# Mutating an antibody against a Roseibium DUF4087 protein

Our target is a DUF4087 domain-containing protein from Roseibium: MDGNWKIFRAAGLSVFLTGALGSGWAAAAETRCGWIQNPTPGNWWFTDADETWTIRTQGTPWEPLGMDRIGDISAGDYRKSNGNYGYGCACAEADTSIYEGEPYITAIHSFTQIPLSRCDSDPALAQ

We start from this antibody Fv, numbered sequentially along each chain: VH: EVQLVESGGGLVQPGGSLRLSCAASGFTISDYWMDWVRQAPGKGLEWVADVFAGTGNPIYNQRFKGRFTLSVDRSKNTLYLQMNSLRAEDTAVYYCARASLPSMSAAYWGQGTLVTVSS VL: DIQMTQSPSSLSASVGDRVTITCKASQDIGYYLAWYQQKPGKAPKLLIYSASSLETGVPSRFSGSGSGTDFTLTISSLQPEDFATYYCQQYDDYPFTFGQGTKVEIK

Predicted starting complex, target first:
Amino acid sequence: MDGNWKIFRAAGLSVFLTGALGSGWAAAAETRCGWIQNPTPGNWWFTDADETWTIRTQGTPWEPLGMDRIGDISAGDYRKSNGNYGYGCACAEADTSIYEGEPYITAIHSFTQIPLSRCDSDPALAQ
Amino acid sequence: EVQLVESGGGLVQPGGSLRLSCAASGFTISDYWMDWVRQAPGKGLEWVADVFAGTGNPIYNQRFKGRFTLSVDRSKNTLYLQMNSLRAEDTAVYYCARASLPSMSAAYWGQGTLVTVSS
Amino acid sequence: DIQMTQSPSSLSASVGDRVTITCKASQDIGYYLAWYQQKPGKAPKLLIYSASSLETGVPSRFSGSGSGTDFTLTISSLQPEDFATYYCQQYDDYPFTFGQGTKVEIK
């Protein structure tokens, strides 16, 4: 995964071939809102209306740029699902990529934890 | 420059319908939570509905569900409020608002559009 | 629905006065509370979000405090442009509700 991170980012930036004809800045980060999930140590996912995006998993040294912006989600509006681990509701500006058919977050530009009711009340985010 | 411009208000008889529009410019609405908030003359603010305009479904104040429908046309960068079966108590200025990132509070507001429901 | 009760409903004050407006929620809303200022004929203006965070461009004489059920907006030295109606709003749970407003008038 480490050697593939740069290739993964380049492959994830293949939007570059389709969306960047005429502009190198067309790939602005998208705002996504949904469930931020940390169910076990070192394992992070983000579930929006489109996908369950992998942020990182334990056992690989790879993580997205800006991972530190997530912070301590247990300090905000939060649900425990496994001891002190669990999930919250958030919005993030993020870069994404599909690598070998799997959806990943490759960079986090901003992260805002929001009330659980924002996610609970959205039928597209059921569970 | 962020702008929200409401339109479609006017005089309507009880039982009638109106569609309000909120044209957004200076940003892409699909990246934001968008709200309708109303204010009856001389009264306070009342939240009507909101949506994450990118992918979400609208959520309504139950007082208005069934009569009011919020919708988004992402290609026109425009938010709509369809109001049916209007009553005198629906007379108000209707504001379109955008929630601020990271606050998730309405930092940007339109000028409002007046709806008057009267015989 | 979460009820938001503001106190006082109105007050009279002079330029330079310290003004305190309170907002009480009918249940614990954490810090998910905003304060708005509204002048006649104008849309509301966001002052404070997350109970105590100052919105960009809002003068530092405005401050917010509190969490849970009891919240306070303070204007440390009232200016002529601060005569307006102030609303709190909770955004913890749907429907998002406003307080009834506090009108700040010239003494």
């Amino acid at each position: 995964m480490d050697g593939n991170w740069k290739i993964f980012r380049a492959a994830g930036l293949s939007v570059f071939l389709t969306g960047a004809l005429g502009s190198g800045w067309a790939a602005a980060a998208e705002t996504r809102c949904g469930w931020i999930q940390n169910p076990t140590p070192g394992n992070w996912w983000f579930t929006d209306a489109d996908e369950t995006w992998t942020i990182r998993t334990q056992g690989t040294p790879w993580e997205p740029l800006g991972m530190d912006r997530i912070g301590d989600i247990s300090a905000g509006d939060y649900r425990k699902s496994n001891g002190n681990y669990g999930y919250g509701c958030a919005c993030a500006e993020a870069d994404t990529s599909i690598y070998e058919g799997e959806p990943y977050i490759t960079a986090i530009h901003s992260f805002t934890q929001i009330p659980l009711s924002r996610c609970d009340s959205d039928p597209a985010l059921a569970q | 420059e962020v702008q929200l411009v409401e339109s479609g208000g006017g005089l309507v008889q009880p039982g009638g319908s109106l569609r309000l529009s909120c044209a957004a410019s200076g940003f892409t609405i699909s990246d934001y939570w968008m709200d309708w908030v109303r204010q009856a003359p001389g009264k306070g603010l009342e939240w009507v509905a909101d949506v994450f305009a990118g992918t979400g479904n609208p959520i309504y104040n139950q007082r208005f569900k069934g009569r009011f429908t919020l919708s988004v046309d992402r290609s026109k960068n425009t938010l709509y409020l369809q109001m049916n079966s209007l009553r005198a108590e629906d007379t108000a200025v209707y504001y379109c608002a955008r929630a601020s990132l990271p606050s998730m509070s309405a930092a940007y507001w339109g000028q409002g559009t007046l709806v008057t429901v009267s015989s | 629905d979460i009820q938001m009760t503001q106190s006082p409903s109105s007050l009279s004050a002079s330029v330079g006065d310290r003004v305190t407006i309170t907002c009480k929620a009918s249940q614990d809303i954490g810090y998910y509370l905003a304060w708005y200022q509204q002048k006649p004929g104008k849309a509301p203006k966001l002052l404070i979000y997350s109970a105590s965070s100052l919105e960009t461009g809002v003068p530092s004489r405005f401050s917010g405090s509190g969490s849970g059920t009891d919240f306070t907006l303070t204007i440390s030295s009232l200016q002529p442009e601060d005569f307006a109606t102030y609303y709190c709003q909770q955004y913890d749970d749907y429907p998002f509700t406003f307080g009834q407003g506090t009108k700040v008038e010239i003494k």

Every structure and outcome here is a computed view of the interface, not a laboratory measurement.

## 1. Heavy Leu101

We begin with heavy leucine 101 to alanine, and computed binding goes down. This CDR-H3 leucine only grazes target Thr31, so its contacts hardly explain why the mutant cannot be placed reliably. The starting design remains the current lead.

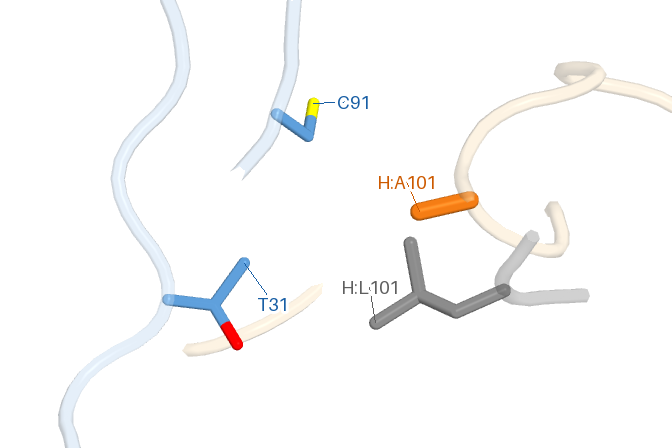
Heavy leucine 101 to alanine, overlaid on the earlier pose, with the old side chain gray, the new one orange, and target Thr31 and Cys91 blue. Here and below, any dashes link polar atoms that lie close in one sampled model; the text goes by what most predictions agree on, which may be fewer bonds.

## 2. Heavy Met104, light Asp92 and Asp93

Now take heavy methionine 104 to glutamate, light aspartate 92 to tyrosine and light aspartate 93 to asparagine. The calculation favors this mutant, which becomes the current lead.

In CDR-H3, methionine lies against target Ile114 and Arg118, with a backbone hydrogen bond to the arginine. Glutamate keeps the Ile114 contact and forms a salt bridge with Arg118. In CDR-L3, tyrosine replaces a negative charge beside target Asp77 with a packing contact, while position 93 still just brushes target Ser117. Better charge matching is a plausible reason, though we cannot credit any one mutation.

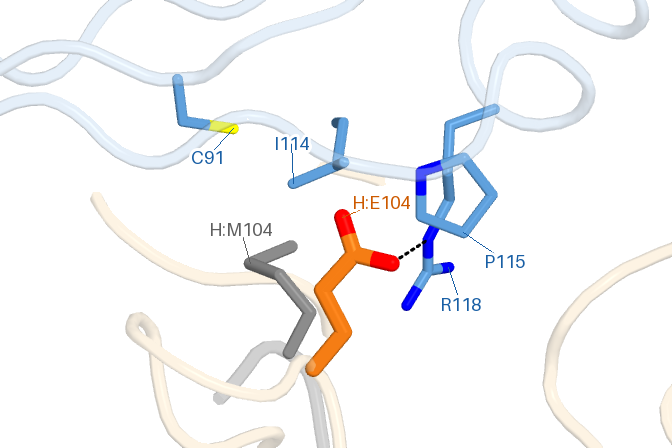
Heavy methionine 104 to glutamate, beside target Ile114, Pro115 and Arg118.

## 3. Heavy Asp31 and Glu104, light Tyr32

With heavy aspartate 31 to serine, heavy glutamate 104 to glutamine and light tyrosine 32 to phenylalanine, computed binding goes down sharply. In the current lead, heavy Asp31 hydrogen-bonds to the backbone of target Thr31, heavy Glu104 pairs with target Arg118, and light Tyr32 rests on target Asp77 and Pro115. Losing two charges and a hydroxyl may weaken these contacts, but we have no dependable mutant structure to check.

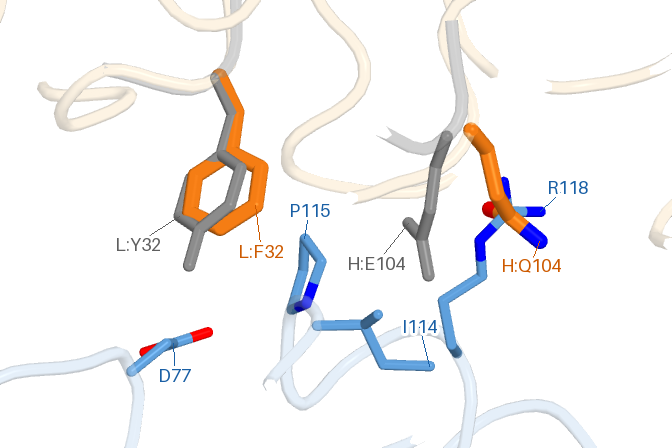
Heavy glutamate 104 to glutamine and light tyrosine 32 to phenylalanine, overlaid on the earlier pose near target Asp77, Pro115 and Arg118.

## 4. Heavy Asp50, light Tyr32 and Tyr94

Heavy aspartate 50 to glutamate, light tyrosine 32 to arginine and light tyrosine 94 to proline are together strongly disfavored by the calculation. Heavy Asp50, in CDR-H2, forms a salt bridge with target Arg118. Light Tyr94 covers Ser117, Arg118 and Ser121 on the target's helix and hydrogen-bonds to that arginine. No clear binding mode emerges, and the longer acid or either missing aromatic ring could be responsible.

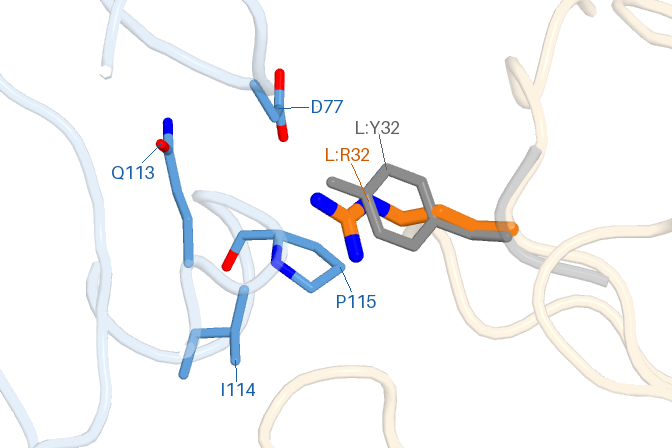
Light tyrosine 32 to arginine, superimposed on the earlier pose by target Asp77 and Pro115.

## 5. Heavy Phe52 and Ile59, light Tyr94

Next come heavy phenylalanine 52 to leucine, heavy isoleucine 59 to valine and light tyrosine 94 to leucine, a set computed to be very unfavorable. In CDR-H2, Phe52 sits on the target's strand residues Thr31 and Cys33, and Ile59 meets target Ser121 alongside light Tyr94. All three replacements are smaller and may leave gaps, although the mutant's placement is uncertain.

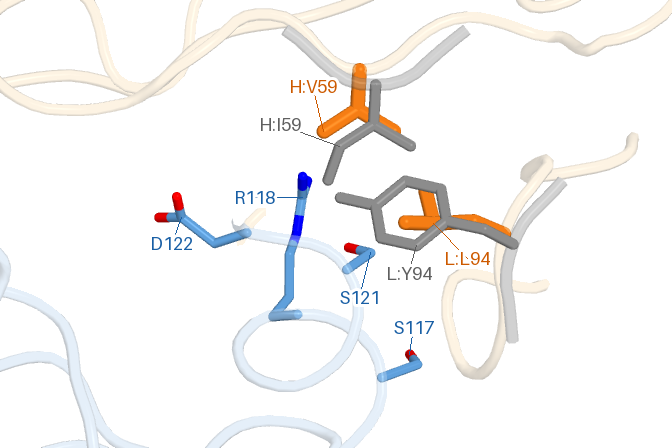
Light tyrosine 94 to leucine and heavy isoleucine 59 to valine, with target Ser117, Arg118 and Ser121.

## 6. Heavy Trp33

Change heavy tryptophan 33 to tyrosine, and computed binding goes up. The CDR-H1 tryptophan leans on target Arg118, and tyrosine keeps that contact while adding target Ile114. Heavy Phe52 loses target Thr31, but the slimmer ring seems to fit better overall. We carry it forward.

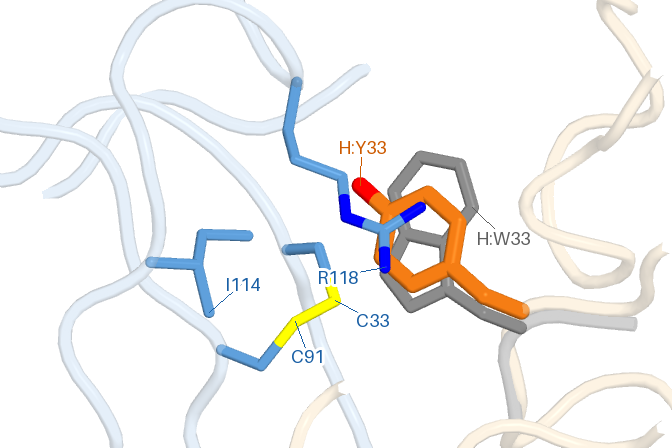
Heavy tryptophan 33 to tyrosine, among target Cys33, Ile114 and Arg118.

## 7. Heavy Ala99 and Leu101, light Tyr31

Heavy alanine 99 to glycine, heavy leucine 101 to alanine and light tyrosine 31 to lysine are jointly computed to be favorable, so all enter the current lead.

The contacts don't tell us why. Heavy 99 and light 31 lose faint contacts, and heavy 101 goes from packing against target Cys91 and Thr112 to skimming Cys91, Ile114 and Arg118. Remember that this same alanine is disfavored alone in the starting design, so its effect apparently depends on its surroundings.

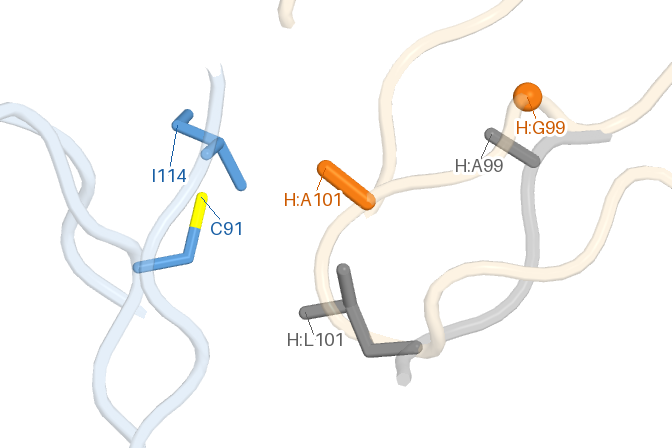
Heavy leucine 101 to alanine and alanine 99 to glycine near target Cys91 and Ile114, with the old binder overlaid on the new pose.

## 8. Heavy Asp50

What about heavy aspartate 50 to tyrosine? Computed binding goes far down, and no convincing complex is predicted. A bulky, neutral ring cannot replace the salt bridge to target Arg118, so we suspect lost charge pairing, crowding, or both.

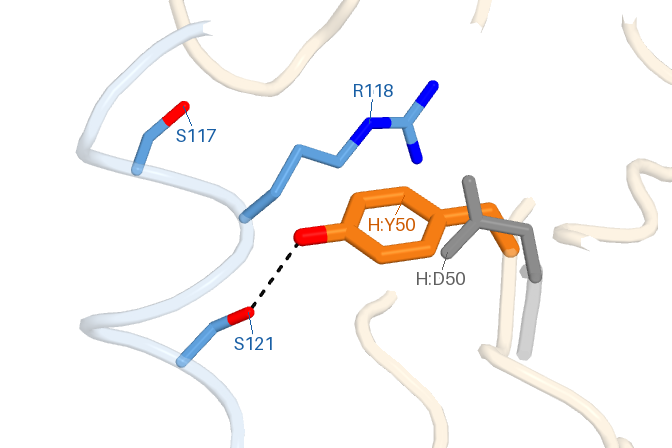
Heavy aspartate 50 to tyrosine, with target Ser117, Arg118 and Ser121.

## 9. Heavy Tyr33, light Tyr91 and Phe96

Here we combine heavy tyrosine 33 to methionine, light tyrosine 91 to phenylalanine and light phenylalanine 96 to leucine. The calculation strongly disfavors the mutant and leaves its position unresolved. In the current lead, heavy Tyr33 and light Phe96 both press against target Arg118, while light Tyr91 scarcely reaches target Pro115. Aromatic rings suit arginine's flat, positive end, so removing two may be costly.

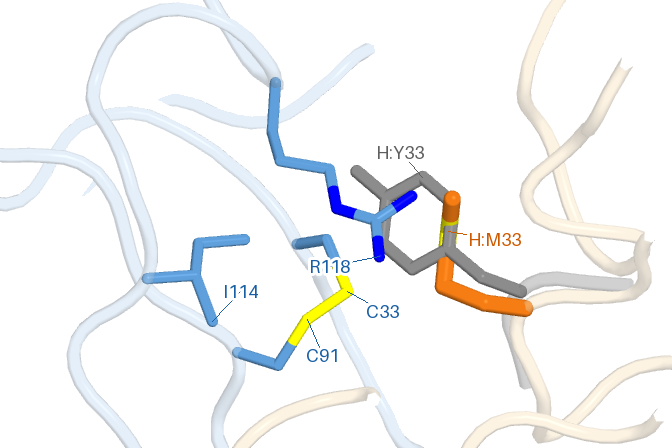
Heavy tyrosine 33 to methionine, overlaid on the earlier pose beside target Ile114 and Arg118.

## 10. Heavy Tyr33

Heavy tyrosine 33 to aspartate, on its own, is computed to be highly unfavorable. You might expect an acid to suit target Arg118, yet the mutant finds no reliable fit. Aspartate probably cannot supply the broad surface that tyrosine lays against target Ile114 and Arg118.

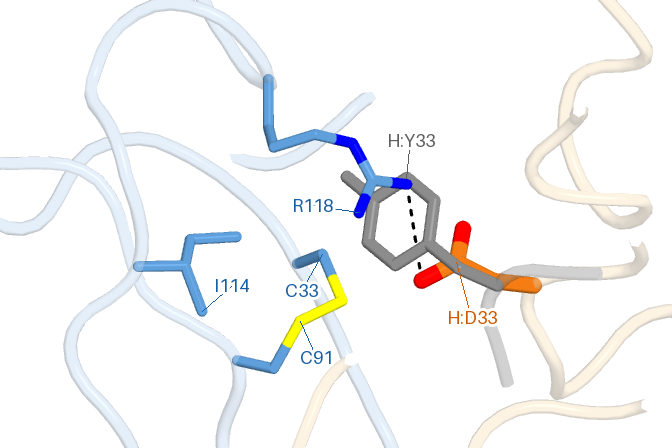
Heavy tyrosine 33 to aspartate, with target Cys33, Ile114 and Arg118.

## 11. Light Tyr32

Light tyrosine 32 to tryptophan is favored by the calculation and joins the current lead. In CDR-L1, tyrosine contacts target Asp77 and Pro115, whereas tryptophan keeps only the proline. Heavy Tyr33 also loses target Ile114. Perhaps the wider ring covers proline better, but the contacts alone don't explain the gain.

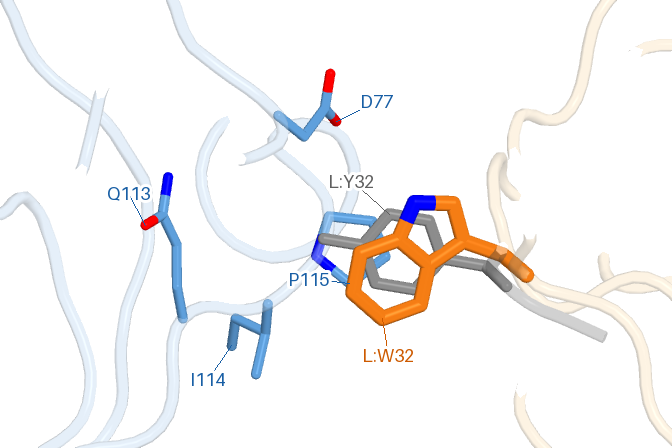
Light tyrosine 32 to tryptophan, near target Asp77 and Pro115.

## 12. Heavy Glu104

Turn heavy glutamate 104 to methionine, the starting residue, and computed binding goes down steeply. By now the glutamate shows no salt bridge and merely grazes target Thr112, while methionine packs against target Ile114.

The cost may lie elsewhere. Despite some new contacts, heavy Ser100 and Ala101 both let go of target Arg118, and light Tyr92 loses its hydrogen bond to target Asp77. Glutamate may help hold CDR-H3 in a useful shape.

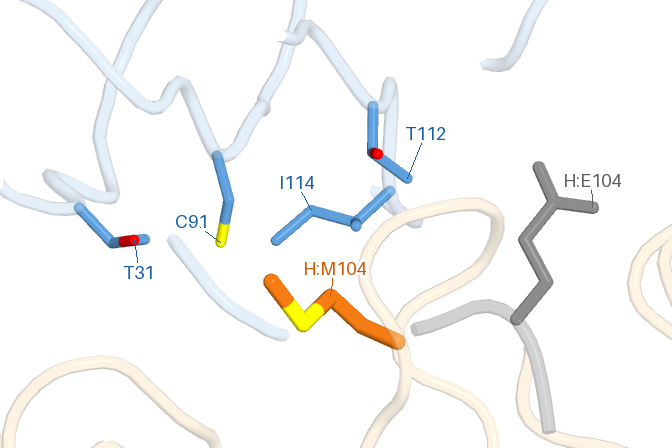
Heavy glutamate 104 to methionine, beside target Thr112 and Ile114.

## 13. Heavy Tyr33, light Trp32 and Tyr91

A mutant with heavy tyrosine 33 to glutamine, light tryptophan 32 to asparagine and light tyrosine 91 to valine is heavily disfavored by the calculation. In the current lead, heavy Tyr33 meets target Cys33 and Arg118, and light Trp32 covers target Pro115, which light Tyr91 just brushes. We get no trustworthy structure, but lost aromatic packing is a likely cause.

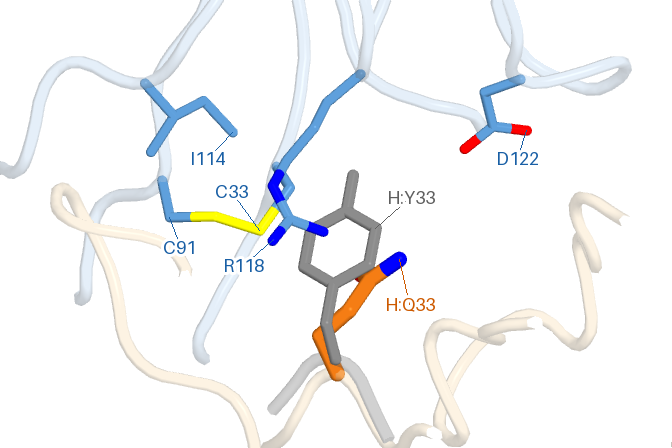
Heavy tyrosine 33 to glutamine, superimposed on the earlier pose near target Cys33 and Arg118.

## 14. Heavy Met34 and Ala101, light Tyr92

With heavy methionine 34 to isoleucine, heavy alanine 101 to serine and light tyrosine 92 to arginine, computed binding goes down. Arginine gains a salt bridge to target Asp77 and a backbone hydrogen bond to target Ser117, but gives up tyrosine's packing against Asp77 and Pro115. Serine loses alanine's contacts with target Ile114 and Arg118, and heavy Ser100 loses its hydrogen bond. Heavy 34 has no lasting contact either way. The new charge pair apparently cannot offset the losses.

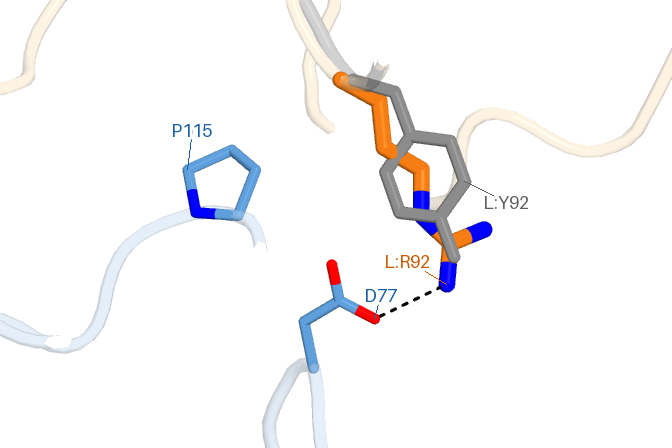
Light tyrosine 92 to arginine, with target Asp77 and Pro115.

## 15. Heavy Ile59

Heavy isoleucine 59 to leucine is computed to be unfavorable. Isoleucine rests against target Ser121, which leucine hardly reaches, and a backbone hydrogen bond to target Ser117 shifts from light Tyr94 to light Tyr92. The two side chains are the same size, so branching probably matters here.

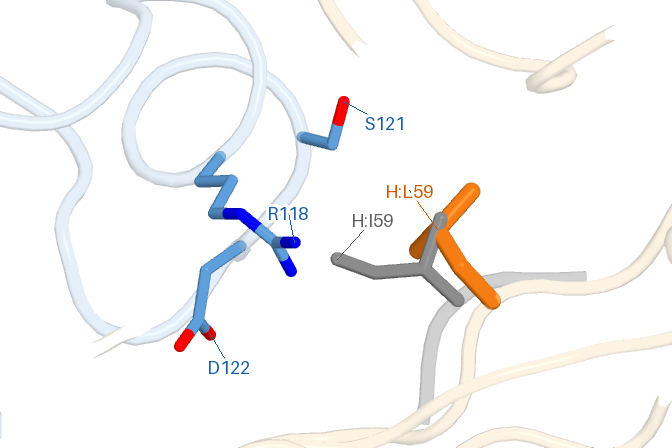
Heavy isoleucine 59 to leucine, near target Ser121 and Asp122.

## 16. Heavy Phe52, Pro58 and Ser100

Consider heavy phenylalanine 52 to valine, heavy proline 58 to leucine and heavy serine 100 to glutamine. Computed binding goes down a long way. Valine loses the ring's packing against target Thr31 and Cys33, and glutamine loses serine's hydrogen bond to target Arg118. Leucine adds only a glancing contact with target Pro123. Either loss could outweigh gains such as the hydrogen bond from heavy Asn57 to target Asp122.

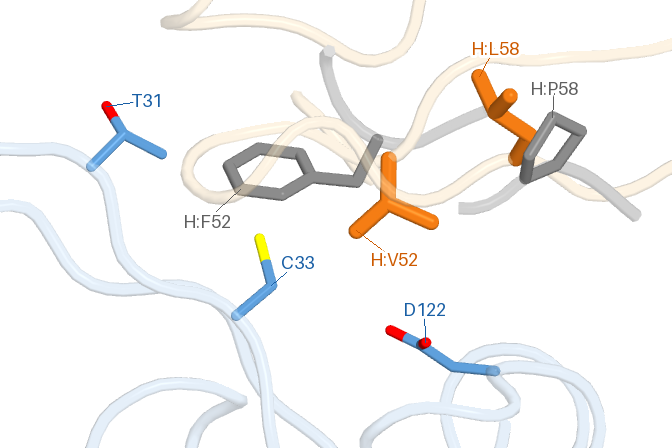
Heavy phenylalanine 52 to valine and proline 58 to leucine, with target Thr31, Cys33 and Asp122.

## What this target wants

The best design is mutant 11, which also carries the mutations from mutants 2, 6 and 7. Its computed binding is far above that of the start, and its interface is predicted with confidence.

Here is its sequence: VH: EVQLVESGGGLVQPGGSLRLSCAASGFTISDYYMDWVRQAPGKGLEWVADVFAGTGNPIYNQRFKGRFTLSVDRSKNTLYLQMNSLRAEDTAVYYCARGSAPSESAAYWGQGTLVTVSS VL: DIQMTQSPSSLSASVGDRVTITCKASQDIGKWLAWYQQKPGKAPKLLIYSASSLETGVPSRFSGSGSGTDFTLTISSLQPEDFATYYCQQYYNYPFTFGQGTKVEIK

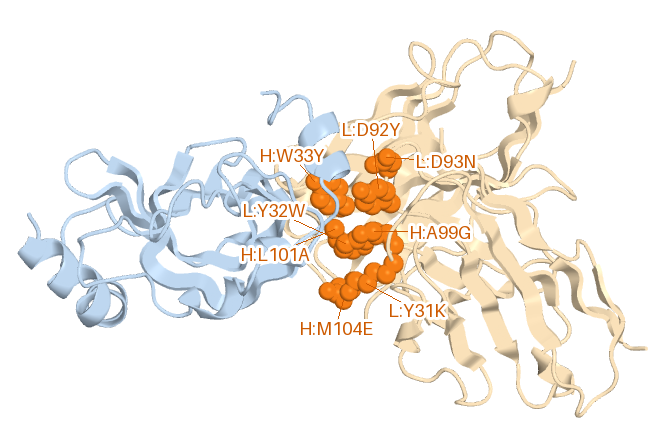
The whole final complex, with the target pale blue, the binder pale orange and side chains that differ from the start as orange spheres.

The predictions favor a binder that surrounds target Arg118. That means a short acid at heavy 50, aromatic rings at heavy 33 and light 96, and hydrogen bonds from heavy Ser100 and light Tyr94. At heavy 33, tyrosine is preferred to tryptophan. Alanine fits at heavy 101 in this setting, and glutamate is strongly preferred to methionine at heavy 104, perhaps indirectly.

Around that center, they favor tryptophan at light 32 over target Pro115 and isoleucine at heavy 59 against target Ser121. Tyrosine at light 92 beside target Asp77 and phenylalanine at heavy 52 on target Thr31 and Cys33 also look useful, though that evidence comes from combined mutations.

The predictions argue against stripping away the contacting rings, replacing heavy Asp50, or trading a well-packed side chain for a charge simply because an opposite charge lies nearby.